The target is a DUF982 domain-containing protein from the Sinorhizobium/Ensifer group.

Target sequence: MYEIPWSKPVNINMLDGRCRTVVGPLDAMHCLQSEWPVRDGAYYGCAIRACNAALKRRKRPEDARAAFIAALREAFLTVVPMQEEGHGPRPLE

Starting nanobody, numbered sequentially along the chain: QVQLQESGGGLVQAGGSLRLSCAASGSIPSNAVMGWYRQAPGKQREFVAISFLDDTDYAGSVKGRFTISRDNAKNTVYLQMNSLEPEDTAVYYCNVLDEESRYWGQGTQVTVSA

Predicted structure:
């Protein structure tokens, strides 16, 4: 499979302090499969399915990006904002 | 800014059904992840269901009994709850997650009597 870059990459503060830049659904799949702290959540599963569907051209890459960001928040990983920090209720455990 | 309002909660006997609605004020992207969570007294809030485009997922304890659906034209997500049990008693919260923000509703009480 080949990468399908997002128009805006997703910058993540990992729990170990590293900054990880995720550039598209293929990169996101590697991150979810190799670097994810929690693998039994509903948003994690949704992101895996969405990224795989995007790589098979069954979903838009930008829809997979939305699902990936939801999985980040489920795992308590911080998205490094291009402009804004998140606001609203506290994240899921 | 998005505000969420749940409705449709109430008191129902075991074996009964309820349909919850969550209407959003404001613009929500079609690829926002919408979901339902619940919190029983003295317990942690727990996942119930999510809807993302044509994908859905459910907590194991409600699978087969609950159905999430959404109407993007009305900015509304629904939770059809069938075969209700006393253990389903909780405050049910709507949740919307887009790329920039997470939004929660104020909750609607569901009480299932034996």
């Amino acid at each position: 499979m080949y990468e399908i870059p997002w128009s805006k990459p997703v910058n993540i503060n990992m729990l170990d302090g590293r900054c990880r830049t995720v550039v598209g659904p293929l990169d996101a799949m590697h991150c979810l499969q190799s670097e994810w702290p929690v693998r039994d959540g509903a948003y994690y599963g949704c992101a895996i399915r969405a990224c795989n569907a995007a790589l098979k051209r069954r979903k838009r890459p930008e829809d997979a990006r939305a699902a990936f960001i939801a999985a980040l928040r489920e795992a308590f990983l911080t998205v490094v904002p291009m402009q804004e920090e998140g606001h609203g209720p506290r994240p899921l455990e | 800014q998005v505000q969420l309002q749940e409705s449709g909660g109430g008191l129902v006997q075991a074996g009964g059904s309820l349909r919850l609605s969550c209407a959003a004020s404001g613009s929500i992207p079609s690829n926002a992840v919408m979901g339902w969570y619940r919190q029983a007294p003295g317990k942690q809030r727990e996942f119930v269901a999510i809807s993302f485009l044509d994908d859905t997922d459910y907590a194991g304890s409600v699978k087969g009994r609950f159905t999430i659906s959404r109407d993007n034209a009305k900015n509304t997500v629904y939770l059809q709850m069938n075969s209700l049990e006393p253990e389903d008693t909780a405050v049910y919260y709507c949740n919307v997650l887009d790329e920039e923000s997470r939004y929660w509703g104020q909750g609607t009480q569901v009480t299932v009597s034996a």

Every structure and binding effect described here is computed, and none is measured.

## Mutant 1: p.Phe52Lys

Binder Phe52, in CDR2, rests against target Cys46, Asp63 and Ala67. With lysine in its place, the design is far less likely to bind, by the model. No reliable pose emerges. A flexible, charged chain probably cannot replace the ring's packing, even with an aspartate nearby.

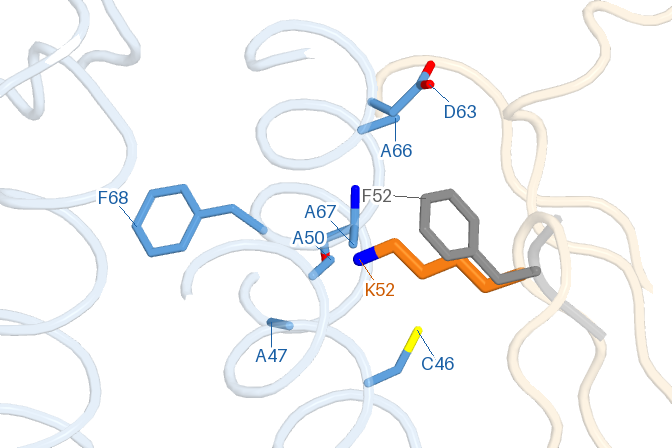
The p.Phe52Lys mutant is overlaid on the earlier pose, with the old side chain gray, the new one orange and target residues, including Cys46, Asp63 and Ala67, blue. Each close-up shows one of several predicted models, with close polar atoms joined by dashes; a bond that most other predictions lack is treated as absent in the text.

## Mutant 2: p.Glu99Tyr

In CDR3, binder Glu99 forms a salt bridge with target Arg65, touches Ala66 and Ile69, and makes a backbone hydrogen bond to Arg73. The tyrosine mutant ranks far lower than the starting design. The model cannot place it with confidence, perhaps because the ring is too bulky so close to the target helix.

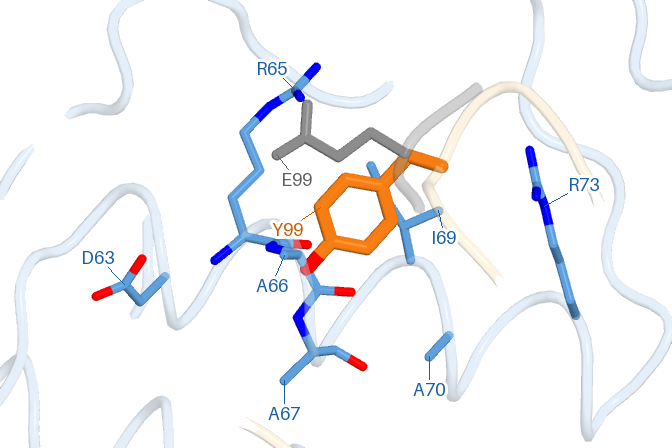
The p.Glu99Tyr mutant is overlaid on the earlier pose beside target Arg65, Ala66, Ile69 and Arg73.

## Mutant 3: p.Ile50Val

This mutation trims one carbon from binder Ile50, a CDR2 residue lying against target Ala42 and Tyr43. The modelled interface deteriorates sharply. There is no dependable pose to inspect, but the result suggests that this hydrophobic contact needs a snug fit.

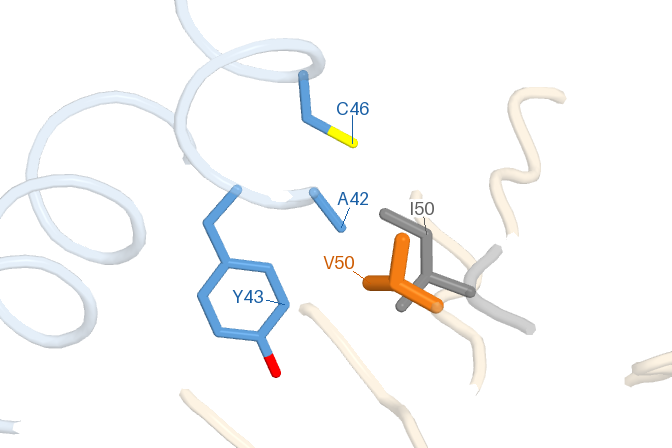
The p.Ile50Val site is shown with target Ala42, Tyr43 and Cys46.

## Mutant 4: p.Phe52Glu and p.Thr56Pro

Two CDR2 residues change together: Phe52, which covers target Cys46, Asp63 and Ala67, and Thr56, which grazes target Arg49. The pair ranks far lower, and its placement is uncertain. Glutamate may be repelled by Asp63 and proline may strain the loop, but their effects cannot be separated.

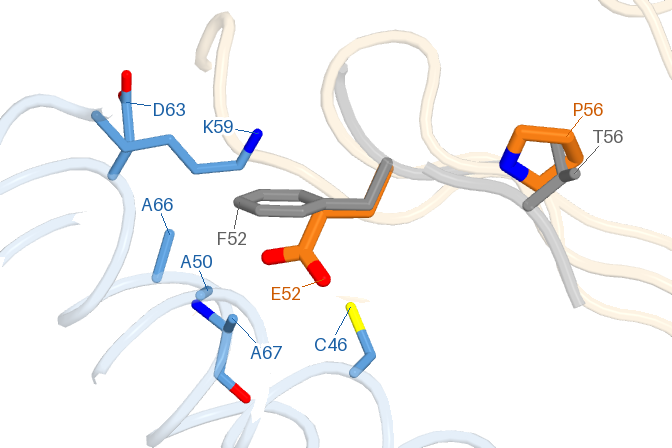
The p.Phe52Glu and p.Thr56Pro mutant is overlaid on the earlier pose near target Cys46, Asp63 and Ala67.

## Mutant 5: p.Asp55Asn

Binder Asp55, in CDR2, lies against target Arg49 and forms a salt bridge with it. Asparagine makes binding far less likely, by the model, and leaves no convincing pose. Since the amide keeps roughly the same shape, the negative charge is probably what matters.

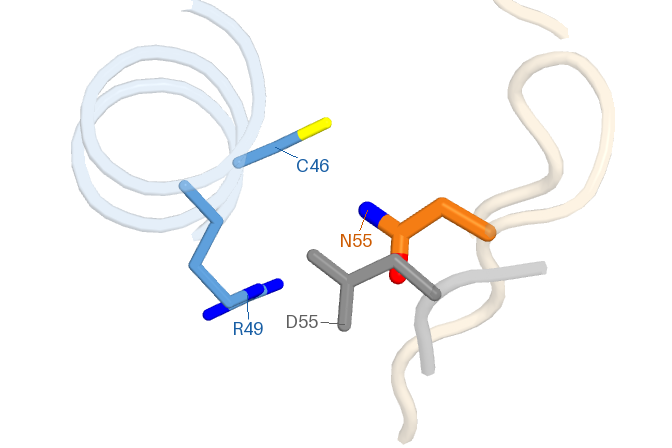
The p.Asp55Asn site appears with target Cys46 and Arg49.

## Mutant 6: p.Asp54Ser

The neighbouring binder residue, Asp54, pairs its charge with target Lys59. On changing it to serine, the modelled interface deteriorates severely. The complex has no trustworthy arrangement, plausibly because a short, neutral hydroxyl cannot stand in for the salt bridge.

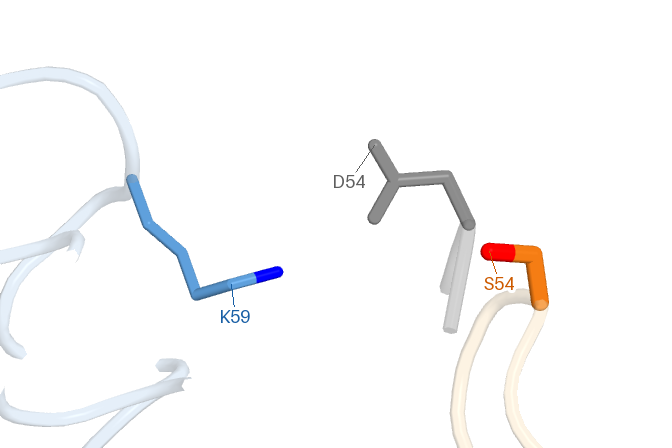
The p.Asp54Ser site is drawn with target Lys59.

## Mutant 7: p.Asn31Gln

In CDR1, binder Asn31 hydrogen-bonds to target Asp63 and touches Ala66. Glutamine, the same amide on a longer arm, ranks far lower. The model settles on no pose, and the extra carbon may push the amide out of register. The starting design is still the running best.

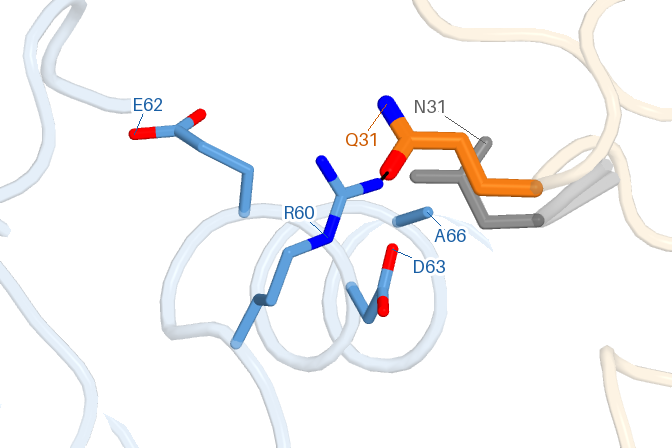
The p.Asn31Gln site is shown among target Arg60, Glu62, Asp63 and Ala66.

## Mutant 8: p.Arg102Glu

This mutation reverses the charge of binder Arg102, a CDR3 residue in marginal contact with target Arg73. The modelled interface improves, and the mutant becomes the running best. Glu102 also only brushes Arg73, while binder Asp57 loses its salt bridge to target Arg49. Direct contacts therefore do not explain the gain, although longer-range attraction replacing repulsion might.

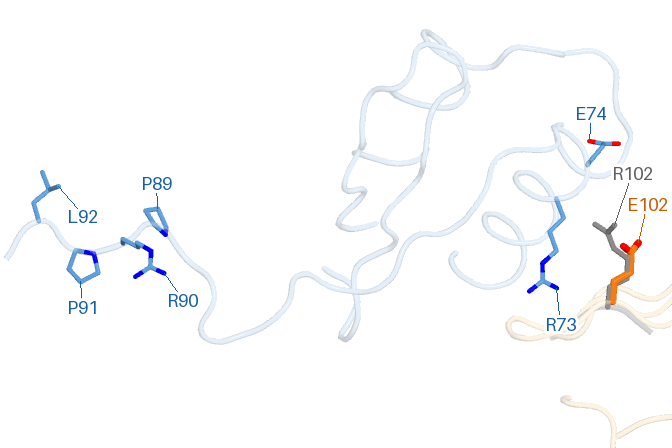
The p.Arg102Glu site appears with target Arg73, Glu74 and Arg90.

## Mutant 9: p.Thr56Ile and p.Ser101Ile

Binder Thr56 lightly touches target Arg49, and in the running best, CDR3 Ser101 makes a backbone hydrogen bond to target Arg73. With isoleucine at both positions, the design ranks far lower. Neither isoleucine holds a steady contact. Binder Asn31 and Glu99 also lose their packing against target Ala66, as does binder Leu97 against target Tyr43. The loops may have shifted, and either mutation could be responsible.

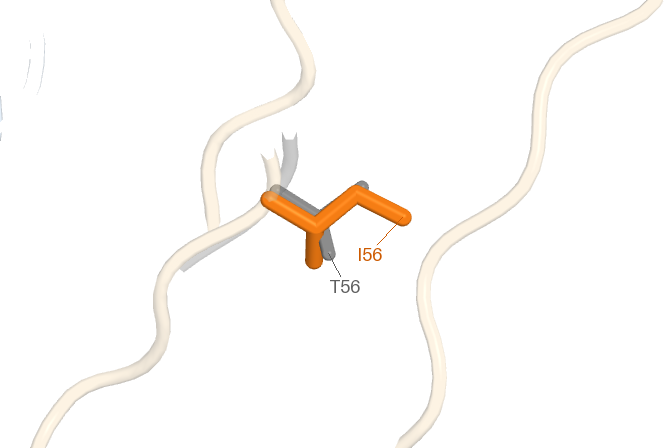
The p.Thr56Ile site is shown, with no target residue near enough to draw.

## Mutant 10: p.Glu100Tyr

Binder Glu100, in CDR3, has only a glancing contact with target Arg73. The tyrosine mutant is less likely to bind, by the model. Tyr100 hydrogen-bonds to target Lys8, but binder Glu99 stops packing against target Ala66. Reaching the lysine may draw the loop away from the helix.

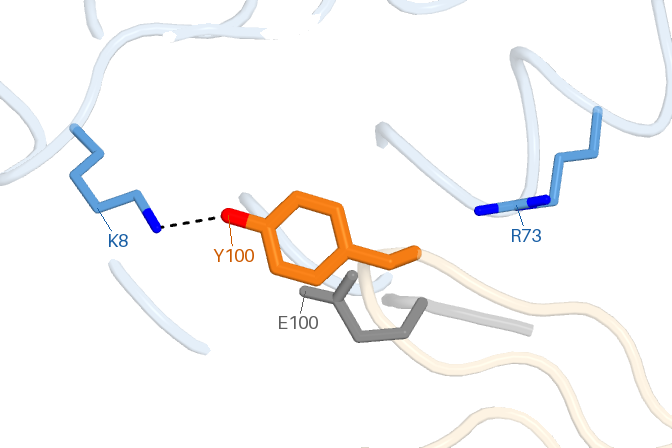
The p.Glu100Tyr site is drawn with target Lys8 and Arg73.

## Mutant 11: p.Pro29Ser

Binder Pro29, in CDR1, has no lasting contact with the target. Serine ranks about the same, so the running best stays as it is. Ser29 makes no steady contact either, which likely explains the tolerance. Binder Glu99 loses its packing against target Ala66 and Ile69 at no evident cost.

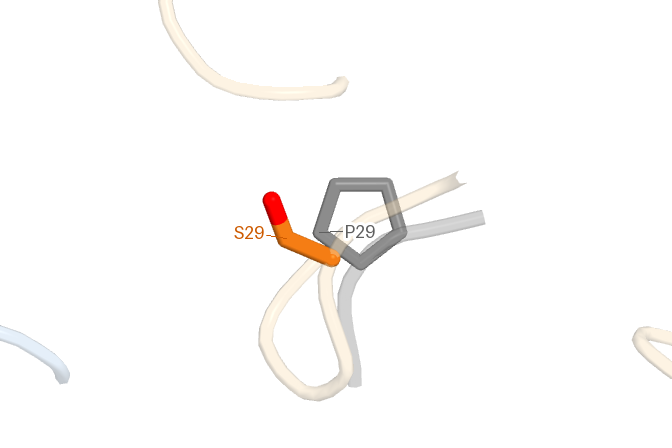
The p.Pro29Ser site has no target residue within drawing range.

## Mutant 12: p.Ile50Trp

Here a large aromatic group replaces binder Ile50 against target Tyr43 and Ala42. The modelled interface deteriorates. Trp50 keeps both contacts, adds target Cys46 and Arg49, and hydrogen-bonds to the Ala42 backbone, while binder Val33 and Phe52 gain packing too. However, framework Tyr37 loses its hydrogen bond to target Tyr43. The ring may disturb a close fit in a way that extra contacts cannot repay.

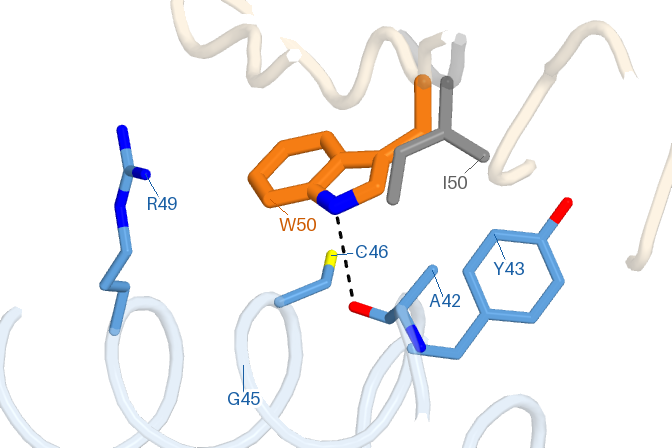
The p.Ile50Trp site is shown with target Ala42, Tyr43, Cys46 and Arg49.

## Mutant 13: p.Pro29Ser and p.Glu99Gly

Binder Pro29 has no stable target partner, whereas Glu99 bridges to target Arg65, touches Ala66 and Ile69, and has a backbone hydrogen bond to Arg73. The double mutant ranks higher and becomes the running best. Ser29 stays out of steady contact and Gly99 just skims Ile69, but binder Glu100 now settles against target Ile69 and Val79. Because p.Pro29Ser alone is neutral, glycine is the likelier cause, perhaps by letting CDR3 bend into a new position.

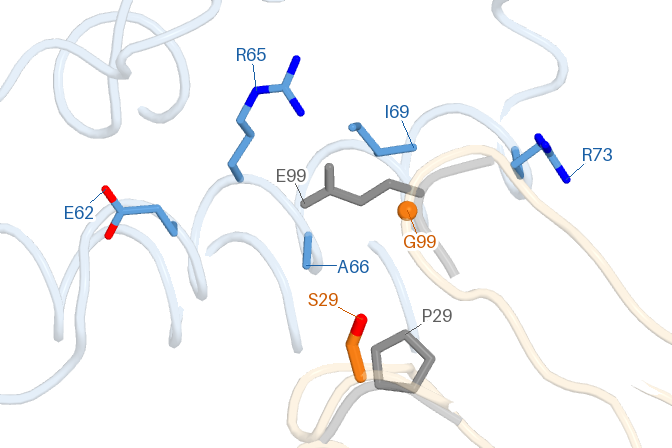
The p.Glu99Gly and p.Pro29Ser mutant appears with target Arg65, Ala66, Ile69 and Arg73.

## Mutant 14: p.Asp57Lys

Binder Asp57, in CDR2, sits against target Ala42. By the model, lysine leaves the design far less likely to bind. No credible pose results. One plausible cause is repulsion from target Arg49, which pairs with Asp57 in the starting design.

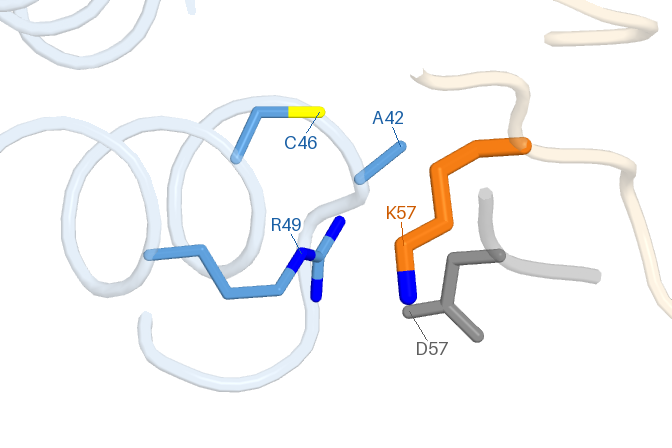
The p.Asp57Lys site is drawn with target Ala42, Cys46 and Arg49.

## Mutant 15: p.Glu100His

Binder Glu100 now lies on target Ile69 and Val79 and makes a backbone hydrogen bond to Arg73. Histidine ranks far below the running best. The model gives no reliable complex, so contacts cannot explain the drop.

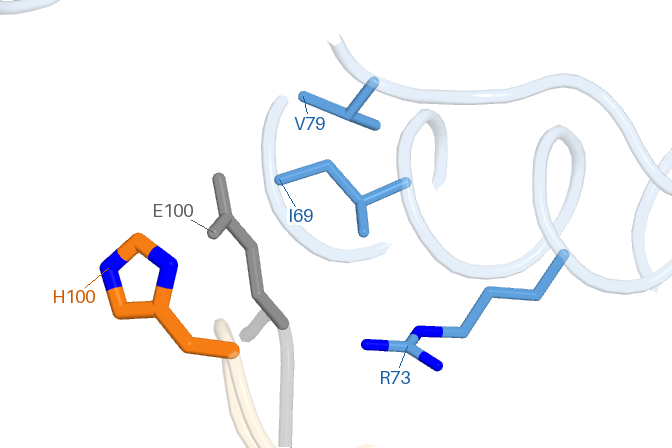
The p.Glu100His site appears with target Ile69, Arg73 and Val79.

## Mutant 16: p.Val33Glu

In CDR1, binder Val33 nestles against target Tyr43 and Ala70. With glutamate there, the modelled interface deteriorates greatly and the pose becomes uncertain. Burying a carboxylate in this largely nonpolar spot probably strips away its water without supplying a partner charge.

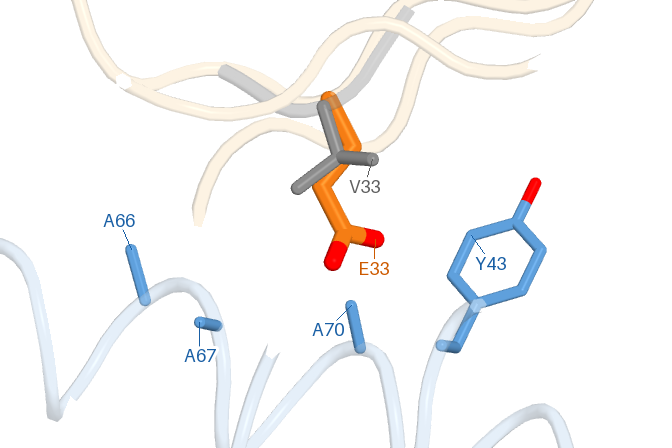
The p.Val33Glu mutant is overlaid on the earlier pose near target Tyr43, Ala66, Ala67 and Ala70.

## Mutant 17: p.Glu100Tyr

Tyrosine again replaces binder Glu100, which now follows Gly99, touches target Ile69 and Val79, and has a backbone hydrogen bond to Arg73. This mutant is more likely to bind, by the model, and becomes the running best. Tyr100 lies against Ile69 and Val79 and hydrogen-bonds to target Arg65. The same mutation ranks lower in mutant 10, so Gly99 probably gives the ring access to this patch. Histidine may be too short and polar to do the same job.

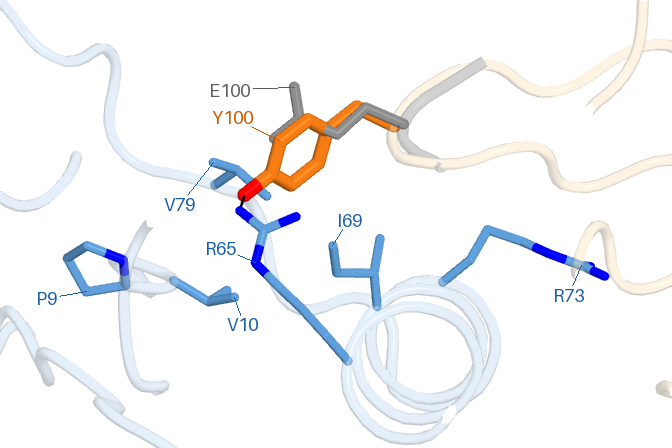
The p.Glu100Tyr site is shown with target Arg65, Ile69, Arg73 and Val79.

## What the predictions favor

The best design overall is mutant 17, which carries p.Pro29Ser, p.Glu99Gly, p.Glu100Tyr and p.Arg102Glu. It ranks far higher than the start, and its interface is predicted with confidence.

Final sequence: QVQLQESGGGLVQAGGSLRLSCAASGSISSNAVMGWYRQAPGKQREFVAISFLDDTDYAGSVKGRFTISRDNAKNTVYLQMNSLEPEDTAVYYCNVLDGYSEYWGQGTQVTVSA

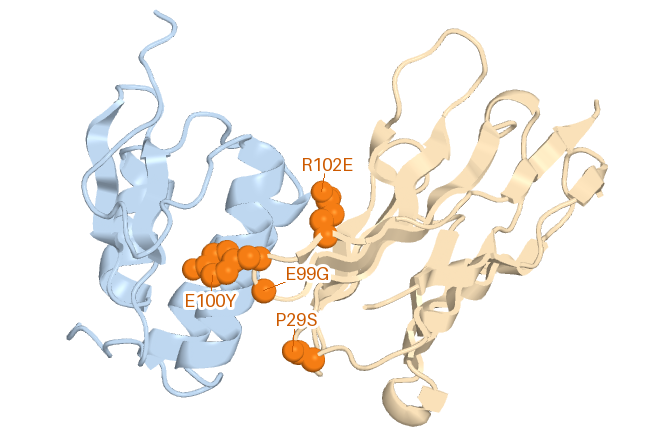
The final complex has the target in pale blue, the binder in pale orange and the side chains that differ from the start as orange spheres.

The predictions favor a closely fitted hydrophobic core. Binder Val33, Ile50 and Phe52, supported by Tyr37, Phe47 and Leu97, cover target Ala42, Tyr43, Cys46, Ala67 and Ala70. Position 50 prefers isoleucine to both the smaller and the larger residue tried. Around this core, the model favors the short amide of Asn31 facing target Asp63, and acidic side chains facing the target's positive charges: Asp54 with Lys59, Asp55 with Arg49, and Glu102 with Arg73. All three form salt bridges in the final complex.

In CDR3, the preferred pairing is glycine at 99 with tyrosine at 100, which reaches target Arg65, Ile69 and Val79. The predictions argue against charge at binder positions 33 and 52, loss of the acids at 54 and 55, lysine at 57, a longer amide at 31, a bulky ring at 99, histidine at 100, and tyrosine at 100 while Glu99 remains.